Researcher: The target is a tail protein from a viral metagenome, possibly just one domain of it.

Target sequence: MILIQPEEIRAKRAGLIDRKLKALGVSTATVNIDGPRFDPMVMQELTHIAVVNKTNGYTRLRIGTWDGASFHVLTEETSPTEDTYYFSGDDFLVPPGSRIRAELTGTITGDDLRLVLNGVWVKLKE

Starting minibinder: DDFREFRDRDDRDLYRFVALRAAIRLILYRLFGFRRVPRLDDRFDRFDDRFFYYNRRDGRRVYIDVRFDPRDNFFEIIVRFDGRFYYYRVYLDN

Backbone model:
């Protein structure tokens, strides 16, 4: 029984995400490392998100999604240590129009900061 | 290279599975705001399935019914929650 028309979604293209991003620490500011910005109709499903400060420990790590206006925090770590990879343990959705953001607070200027992303992307049209 | 696109015919089942999983997650995100959803097993030769997961906020079940139409190349997805049905069709580019 179909009393209403189904909402239609069209899956166009899809592929893998394998991205390594680098940034420098800044002792006077929070550092954001942003994943790639896709076409607004592309969503991402990430199976691996890892963040490290290769040089020093720092005050706080937040990993989440940035939609251009709000940072939706998915995980937070207090006092992350030097040369230690911090992972998101779950798969999660990056909805269309958003991107992954790693927010690092309390870094030292020149710190070697890295963000690693693995997963899939899908272009969907509605 | 960072964003390798699936080749059409050689990756078709993988493409279909990835598209289905993404569509379900998008639907659940839109209906309920869920950013974390249950993983689907990889079943590259089987796409018809019925399952549920618990809404983390209230513990209620969200039922999902998936049917694949290989003739017209789409998934039909029915989400049932709180006595309501949400009806989706996901067309696949070949």
């Amino acid at each position: 029984m179909i009393l209403i028309q189904p909402e239609e979604i069209r899956a166009k293209r899809a592929g893998l995400i394998d991205r390594k991003l680098k940034a420098l620490g800044v002792s006077t500011a929070t550092v954001n490392i942003d994943g790639p910005r896709f076409d607004p109709m592309v969503m991402q499903e990430l199976t691996h998100i890892a963040v490290v400060n290769k040089t020093n420990g720092y005050t706080r790590l937040r990993i989440g999604t940035w939609d251009g206006a709000s940072f939706h925090v998915l995980t937070e770590e207090t006092s992350p240590t030097e040369d230690t990879y911090y992972f998101s343990g779950d798969d999660f959705l990056v909805p269309p129009g958003s991107r992954i953001r790693a927010e690092l607070t309390g870094t030292i200027t020149g710190d070697d900061l890295r963000l690693v992303l693995n997963g899939v992307w899908v272009k969907l049209k509605e | 290279d960072d964003f390798r696109e699936f080749r059409d015919r050689d990756d078709r089942d993988l493409y279909r599975f990835v598209a289905l999983r993404a569509a379900i997650r998008l639907i659940l995100y839109r209906l309920f705001g869920f950013r974390r959803v249950p993983r689907l097993d990889d079943r590259f030769d089987r796409f018809d399935d019925r399952f549920f997961y618990y809404n983390r906020r209230d513990g209620r079940r969200v039922y999902i019914d998936v049917r694949f139409d290989p003739r017209d190349n789409f998934f039909e997805i029915i989400v049932r929650f709180d006595g309501r049905f949400y009806y989706y069709r996901v067309y696949l580019d070949n």

Modeller: All structures and outcomes here are computed predictions, not laboratory measurements.

Researcher: The binder's first-strand F3 rests against target I17, P36, F38 and W121. Could F3Y boost binding?

Modeller: No, predicted binding stays about level. Tyrosine keeps F38 and W121 but loses I17 and P36. The added hydroxyl seems to offer nothing, and F3 stays.

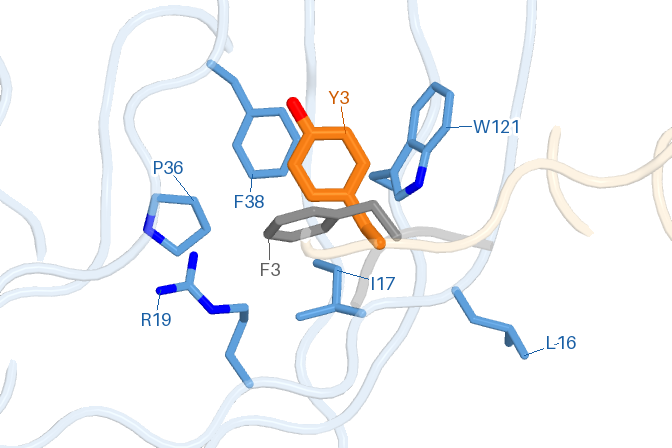
F3Y near target I17, P36, F38 and W121, with the old side chain gray, the new one orange and target residues blue. Each close-up shows one of several predicted models, with close polar atoms joined by dashes; the description keeps to bonds found in a majority of the models.

Researcher: Binder loop residue F6 lies along target A14, G15 and L16, and first-helix A22 touches target M43 and V122. Say we make F6Y+A22Y: gain, loss or no real change?

Modeller: A large predicted loss, so both are dropped. The mutant has no reliably placed complex. Tyrosine may be too bulky at 22, though F6Y could also be responsible.

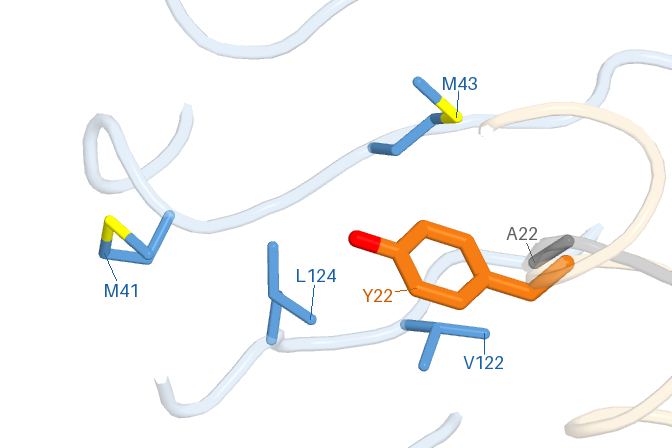
A22Y with target M41, M43, V122 and L124.

Researcher: Briefly, A22L alone, at that same contact with target M43 and V122?

Modeller: It improves predicted binding and becomes the working design. Leucine keeps both contacts and adds target E45, V120 and W121, probably filling largely hydrophobic space that alanine leaves empty.

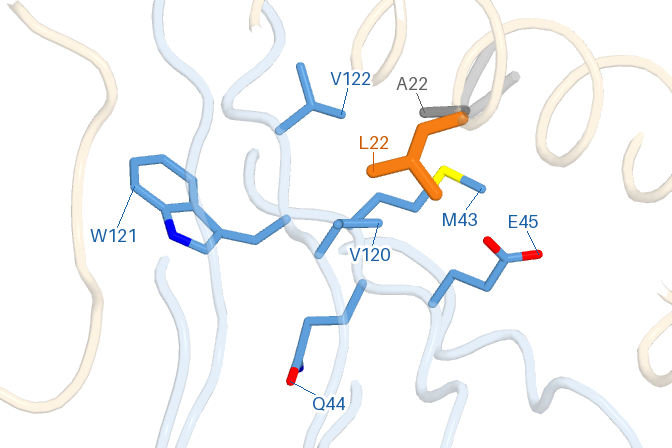
A22L with target M43, E45, V120, W121 and V122.

Researcher: The binder's first-helix Y15 lies over target K12 to A14 and hydrogen-bonds to the A11 and K12 backbone. Its last-strand V90 touches target I9. Is Y15I+V90I predicted to strengthen or weaken binding?

Modeller: To weaken it greatly, so neither is kept. I15 makes no lasting contact, and I90 only grazes I9. Losing tyrosine's reach and hydroxyl plausibly hurts, but the two changes aren't separated.

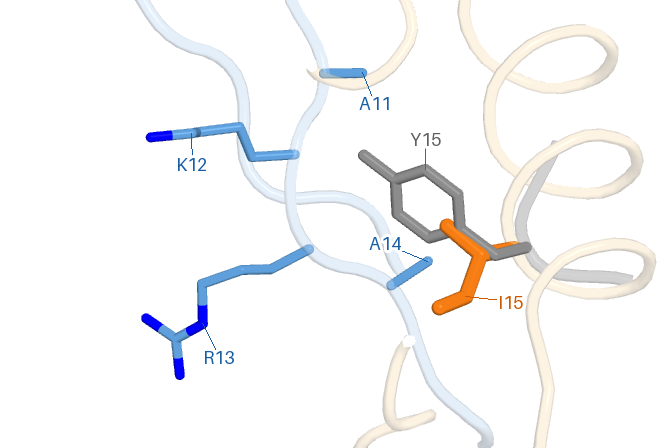
Y15I with target A11, K12, R13 and A14.

Researcher: Binder L22 sits among target M43, E45 and V120 to V122, while second-helix R39 pairs with target D91 and bonds to the T47 backbone. Is L22S+R39T a stronger binder, a weaker one or unchanged?

Modeller: Much weaker, by prediction, and we keep L22 and R39. Serine hydrogen-bonds to E45 but retains only V122 among the hydrophobic partners, and threonine loses steady contact. The new polar bonds apparently can't repay the lost packing and salt bridge.

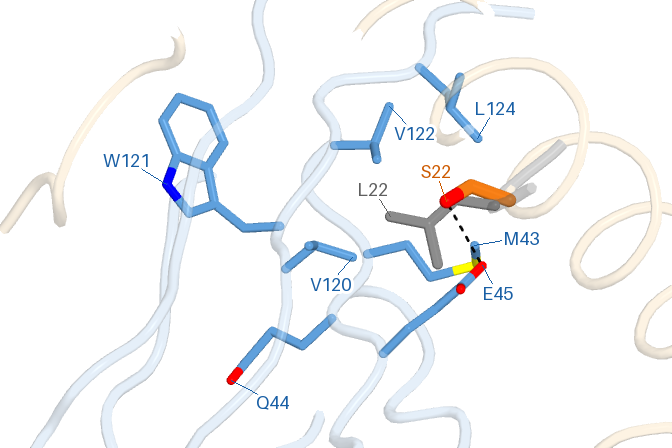
L22S with target M43, E45, V120, W121 and V122.

Researcher: L92, in the binder's last strand, only brushes target A11. Could L92N boost binding?

Modeller: No, it is expected to reduce binding, so leucine stays. Asparagine brushes A11 too, and binder D93 stops leaning on target K12. Direct contacts explain little; perhaps leucine supports the strand's shape.

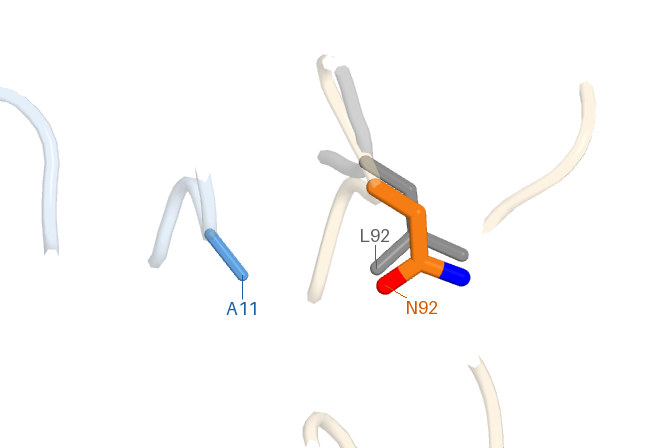
L92N beside target A11.

Researcher: Binder Y88, in that strand, touches target E7. Loop residue D93 bonds to the target's A11 backbone and forms a salt bridge with K12. Gain, loss or no real change for Y88F+D93T?

Modeller: A large predicted loss, and both are discarded. F88 still touches E7 and T93 still bonds to A11, but the salt bridge is gone. The missing charge is a plausible cause, though the lost hydroxyl at 88 may contribute.

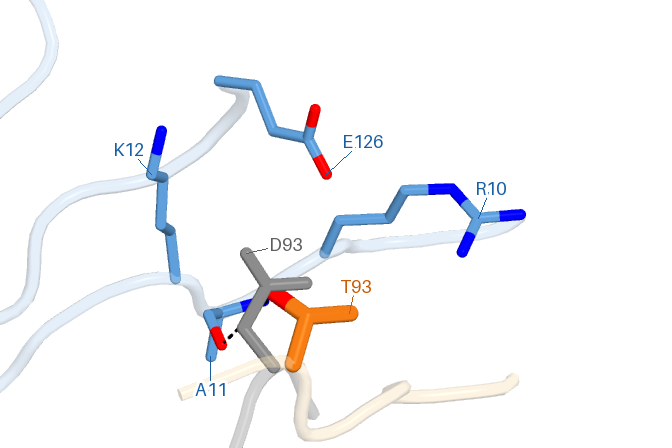
D93T with target R10, A11 and K12.

Researcher: Binder R89 and Y91 pair backbones with the target strand from E7 to A11. R89 also touches target P6, and Y91 touches E8 and R10. Briefly, R89Q+Y91F and binding?

Modeller: No real predicted effect, so the working design stands. The P6 contact goes, but the backbone bonds survive and phenylalanine still covers E8 and R10. Neither the charge at 89 nor the hydroxyl at 91 looks essential.

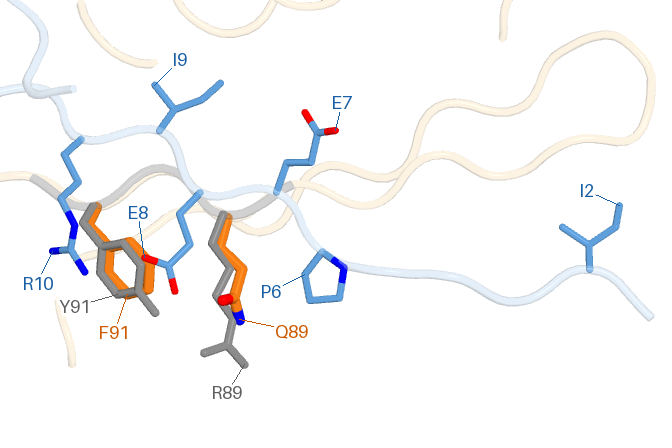
R89Q and Y91F with target P6 to R10.

Researcher: Take binder Y88, against target E7, and Y91, against E8 and R10. Does Y88G+Y91V strengthen or weaken binding?

Modeller: It is predicted to weaken it sharply, and both tyrosines stay. Valine retains the contacts at 91, but glycine hardly reaches E7, and binder R89 and V90 lose their packing against target P6 and I9. Flexible glycine may loosen the strand, or valine may provide less cover than a ring.

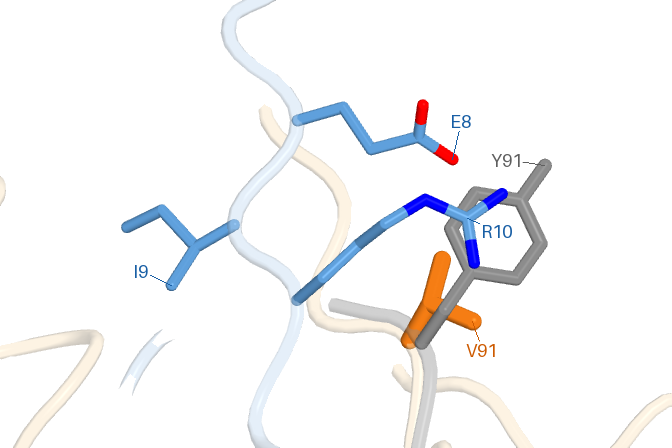
Y91V with target E8, I9 and R10.

Researcher: The binder's first-helix L26 meets target M43 and P96, and V90 meets target I9. Where does L26F+V90Y fall: stronger, weaker or unchanged?

Modeller: Far weaker in the prediction, so neither carries forward. F26 adds target L124 and Y90 adds R10 and A11, yet binder Y15 loses its hold on target K12. The larger rings may push the partners out of alignment despite making new contacts.

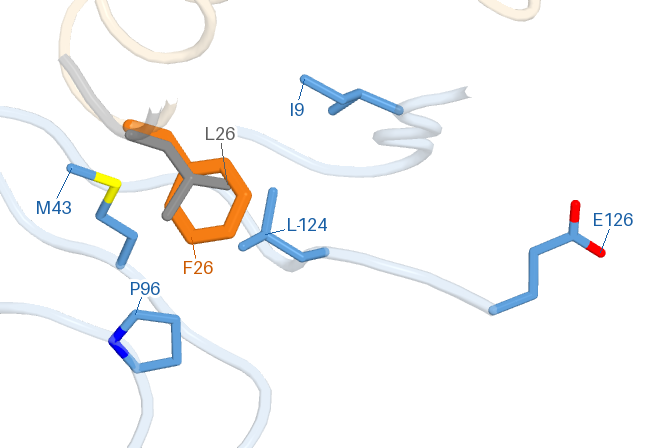
L26F with target I9, M43, P96 and L124.

Researcher: With L22 in place, binder F3 still touches target I17, P36, F38 and W121. Could F3Y boost binding here?

Modeller: No, computed binding is about the same, and F3 remains. Tyrosine again keeps just F38 and W121, suggesting that either ring serves.

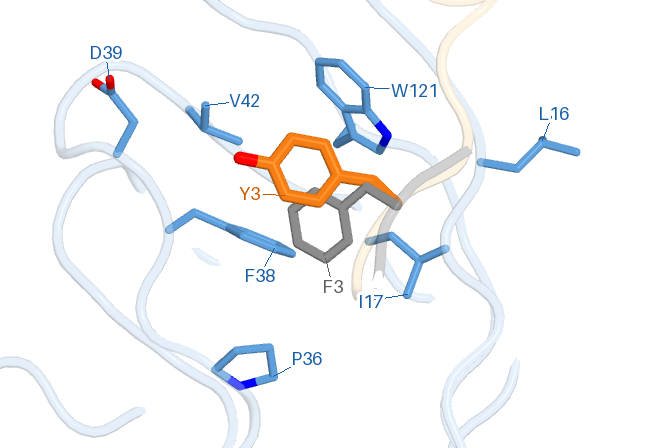
F3Y with target I17, P36, F38 and W121.

Researcher: In the binder's first strand, D2 forms a salt bridge with target R19 and touches P36, while R4 pairs backbones with target L16. Gain, loss or no real change for D2L+R4Q?

Modeller: No real change is predicted, so we leave both out. Leucine touches R19 without the salt bridge. Glutamine keeps the L16 pairing and adds a backbone hydrogen bond involving target W121. This strand may rely more on its backbone than on these charges.

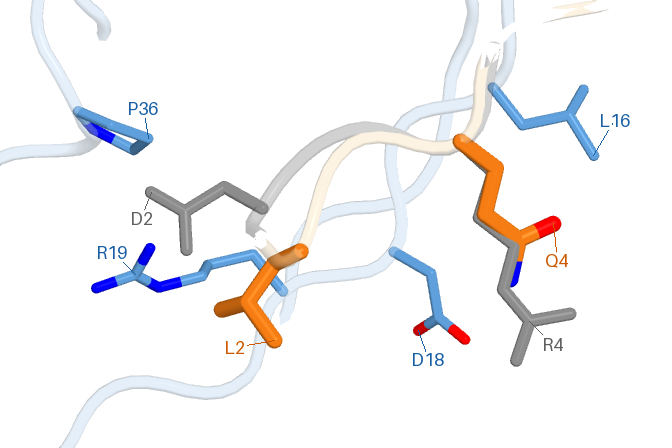
D2L and R4Q with target L16, D18, R19 and P36.

Researcher: Binder loop residue R35 hydrogen-bonds to target T65, lies against H72 and L74, and pairs backbones with L93. V90 touches target I9. Briefly, R35P+V90I?

Modeller: It impairs predicted binding and isn't adopted. I90 still meets I9, but proline only skims target F92 and L93. Proline has no backbone NH to donate and may distort the loop, although V90I could share the blame.

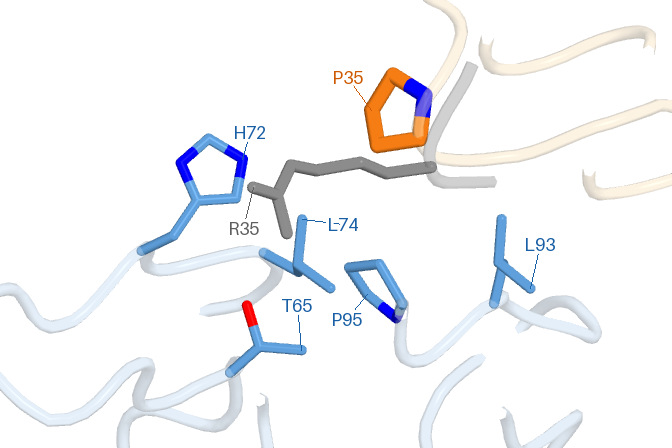
R35P with target T65, H72, L74 and L93.

Researcher: The binder's first-helix R25 forms salt bridges with target E45 and D91, and R35 has those same contacts with T65, H72, L74 and L93. Is R25F+R35T predicted to strengthen or weaken binding?

Modeller: Neither; predicted binding holds about steady, and the arginines stay. F25 trades its salt bridges for target L93, and T35 makes only faint contact. Binder V37 settles against target D91, F92 and L93, which may compensate. So losing arginine at 35 needn't be costly in itself.

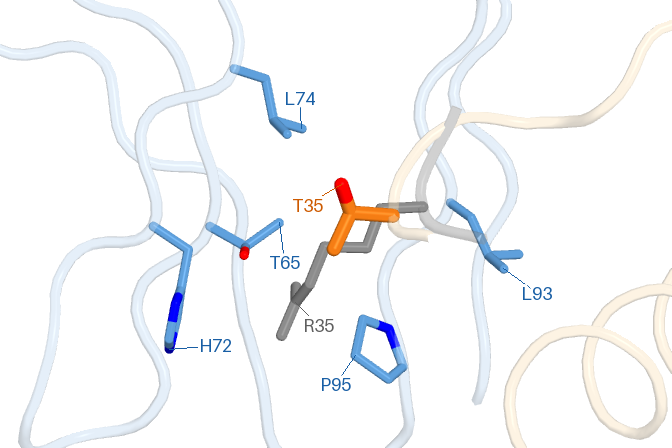
R35T with target T65, H72, L74 and L93.

Researcher: R36, in the binder's second strand, forms a salt bridge with target D90, touches L74 and F92, and bonds to the L74 backbone. Sort R36I: stronger, weaker or no change?

Modeller: No appreciable change in predicted binding, so R36 stays. Isoleucine loses the polar bonds and F92 but still contacts L74 and D90. Nonpolar contact seems sufficient here.

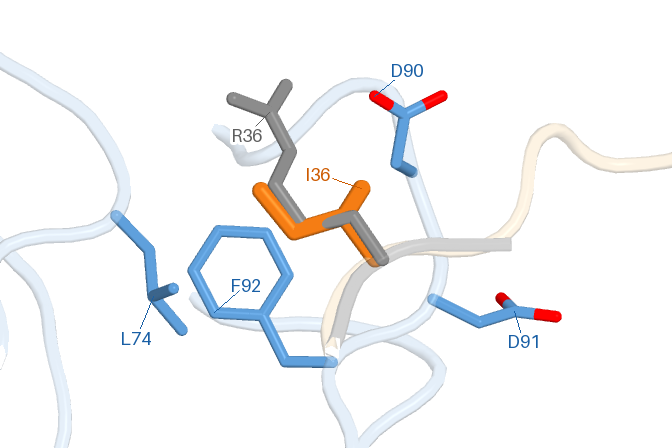
R36I with target L74, D90 and F92.

Researcher: The binder's first-helix A23 has no persistent target contact. R89 touches target P6 and pairs backbones with E7 and I9. Could A23V+R89K boost binding?

Modeller: Yes, it is predicted to, and both changes join the working design. Valine reaches target I9, as binder Y88 now does, while lysine preserves arginine's contacts. Closer hydrophobic packing around I9 is the likely reason, though neither change appears alone.

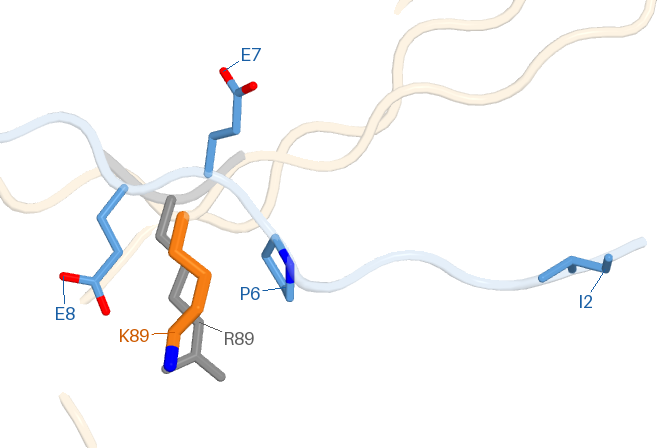
R89K with target I2, P6, E7 and E8.

Researcher: Which design comes out best overall?

Modeller: The one carrying A22L+A23V+R89K. It is predicted to bind far better than the start, with a confidently modelled interface.

Its sequence is: DDFREFRDRDDRDLYRFVALRLVIRLILYRLFGFRRVPRLDDRFDRFDDRFFYYNRRDGRRVYIDVRFDPRDNFFEIIVRFDGRFYYYKVYLDN

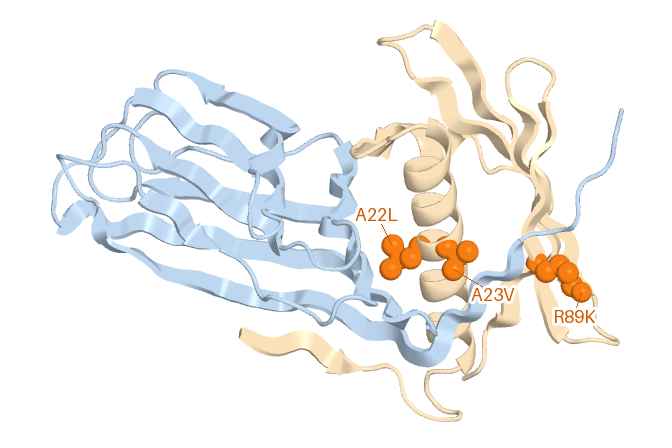
The final complex, with the target pale blue, the binder pale orange and side chains that differ from the start as orange spheres.

Researcher: What does this target want from a binder?

Modeller: The predictions favor backbone pairing along two target stretches: binder positions 2 to 6 along A14 to D18, and 87 to 93 along E7 to A11. They also favor medium-sized hydrophobic side chains on the first helix: leucine at 22 against target V120 to V122, probably valine at 23 against I9, and leucine at 26 against M43 and P96.

Either phenylalanine or tyrosine suits binder positions 3 and 91, and 92 prefers leucine to asparagine. Keeping F6, Y15, R39, Y88, V90 and an acidic D93 near target R10 and K12 looks prudent, though that evidence comes from paired changes. The charges at binder 2, 4, 25, 35, 36 and 89 appear replaceable.

The predictions discourage asparagine at 92 and, less certainly, serine at 22, bulky rings at 22 or 26, anything larger than valine at 90, proline at 35 and glycine at 88.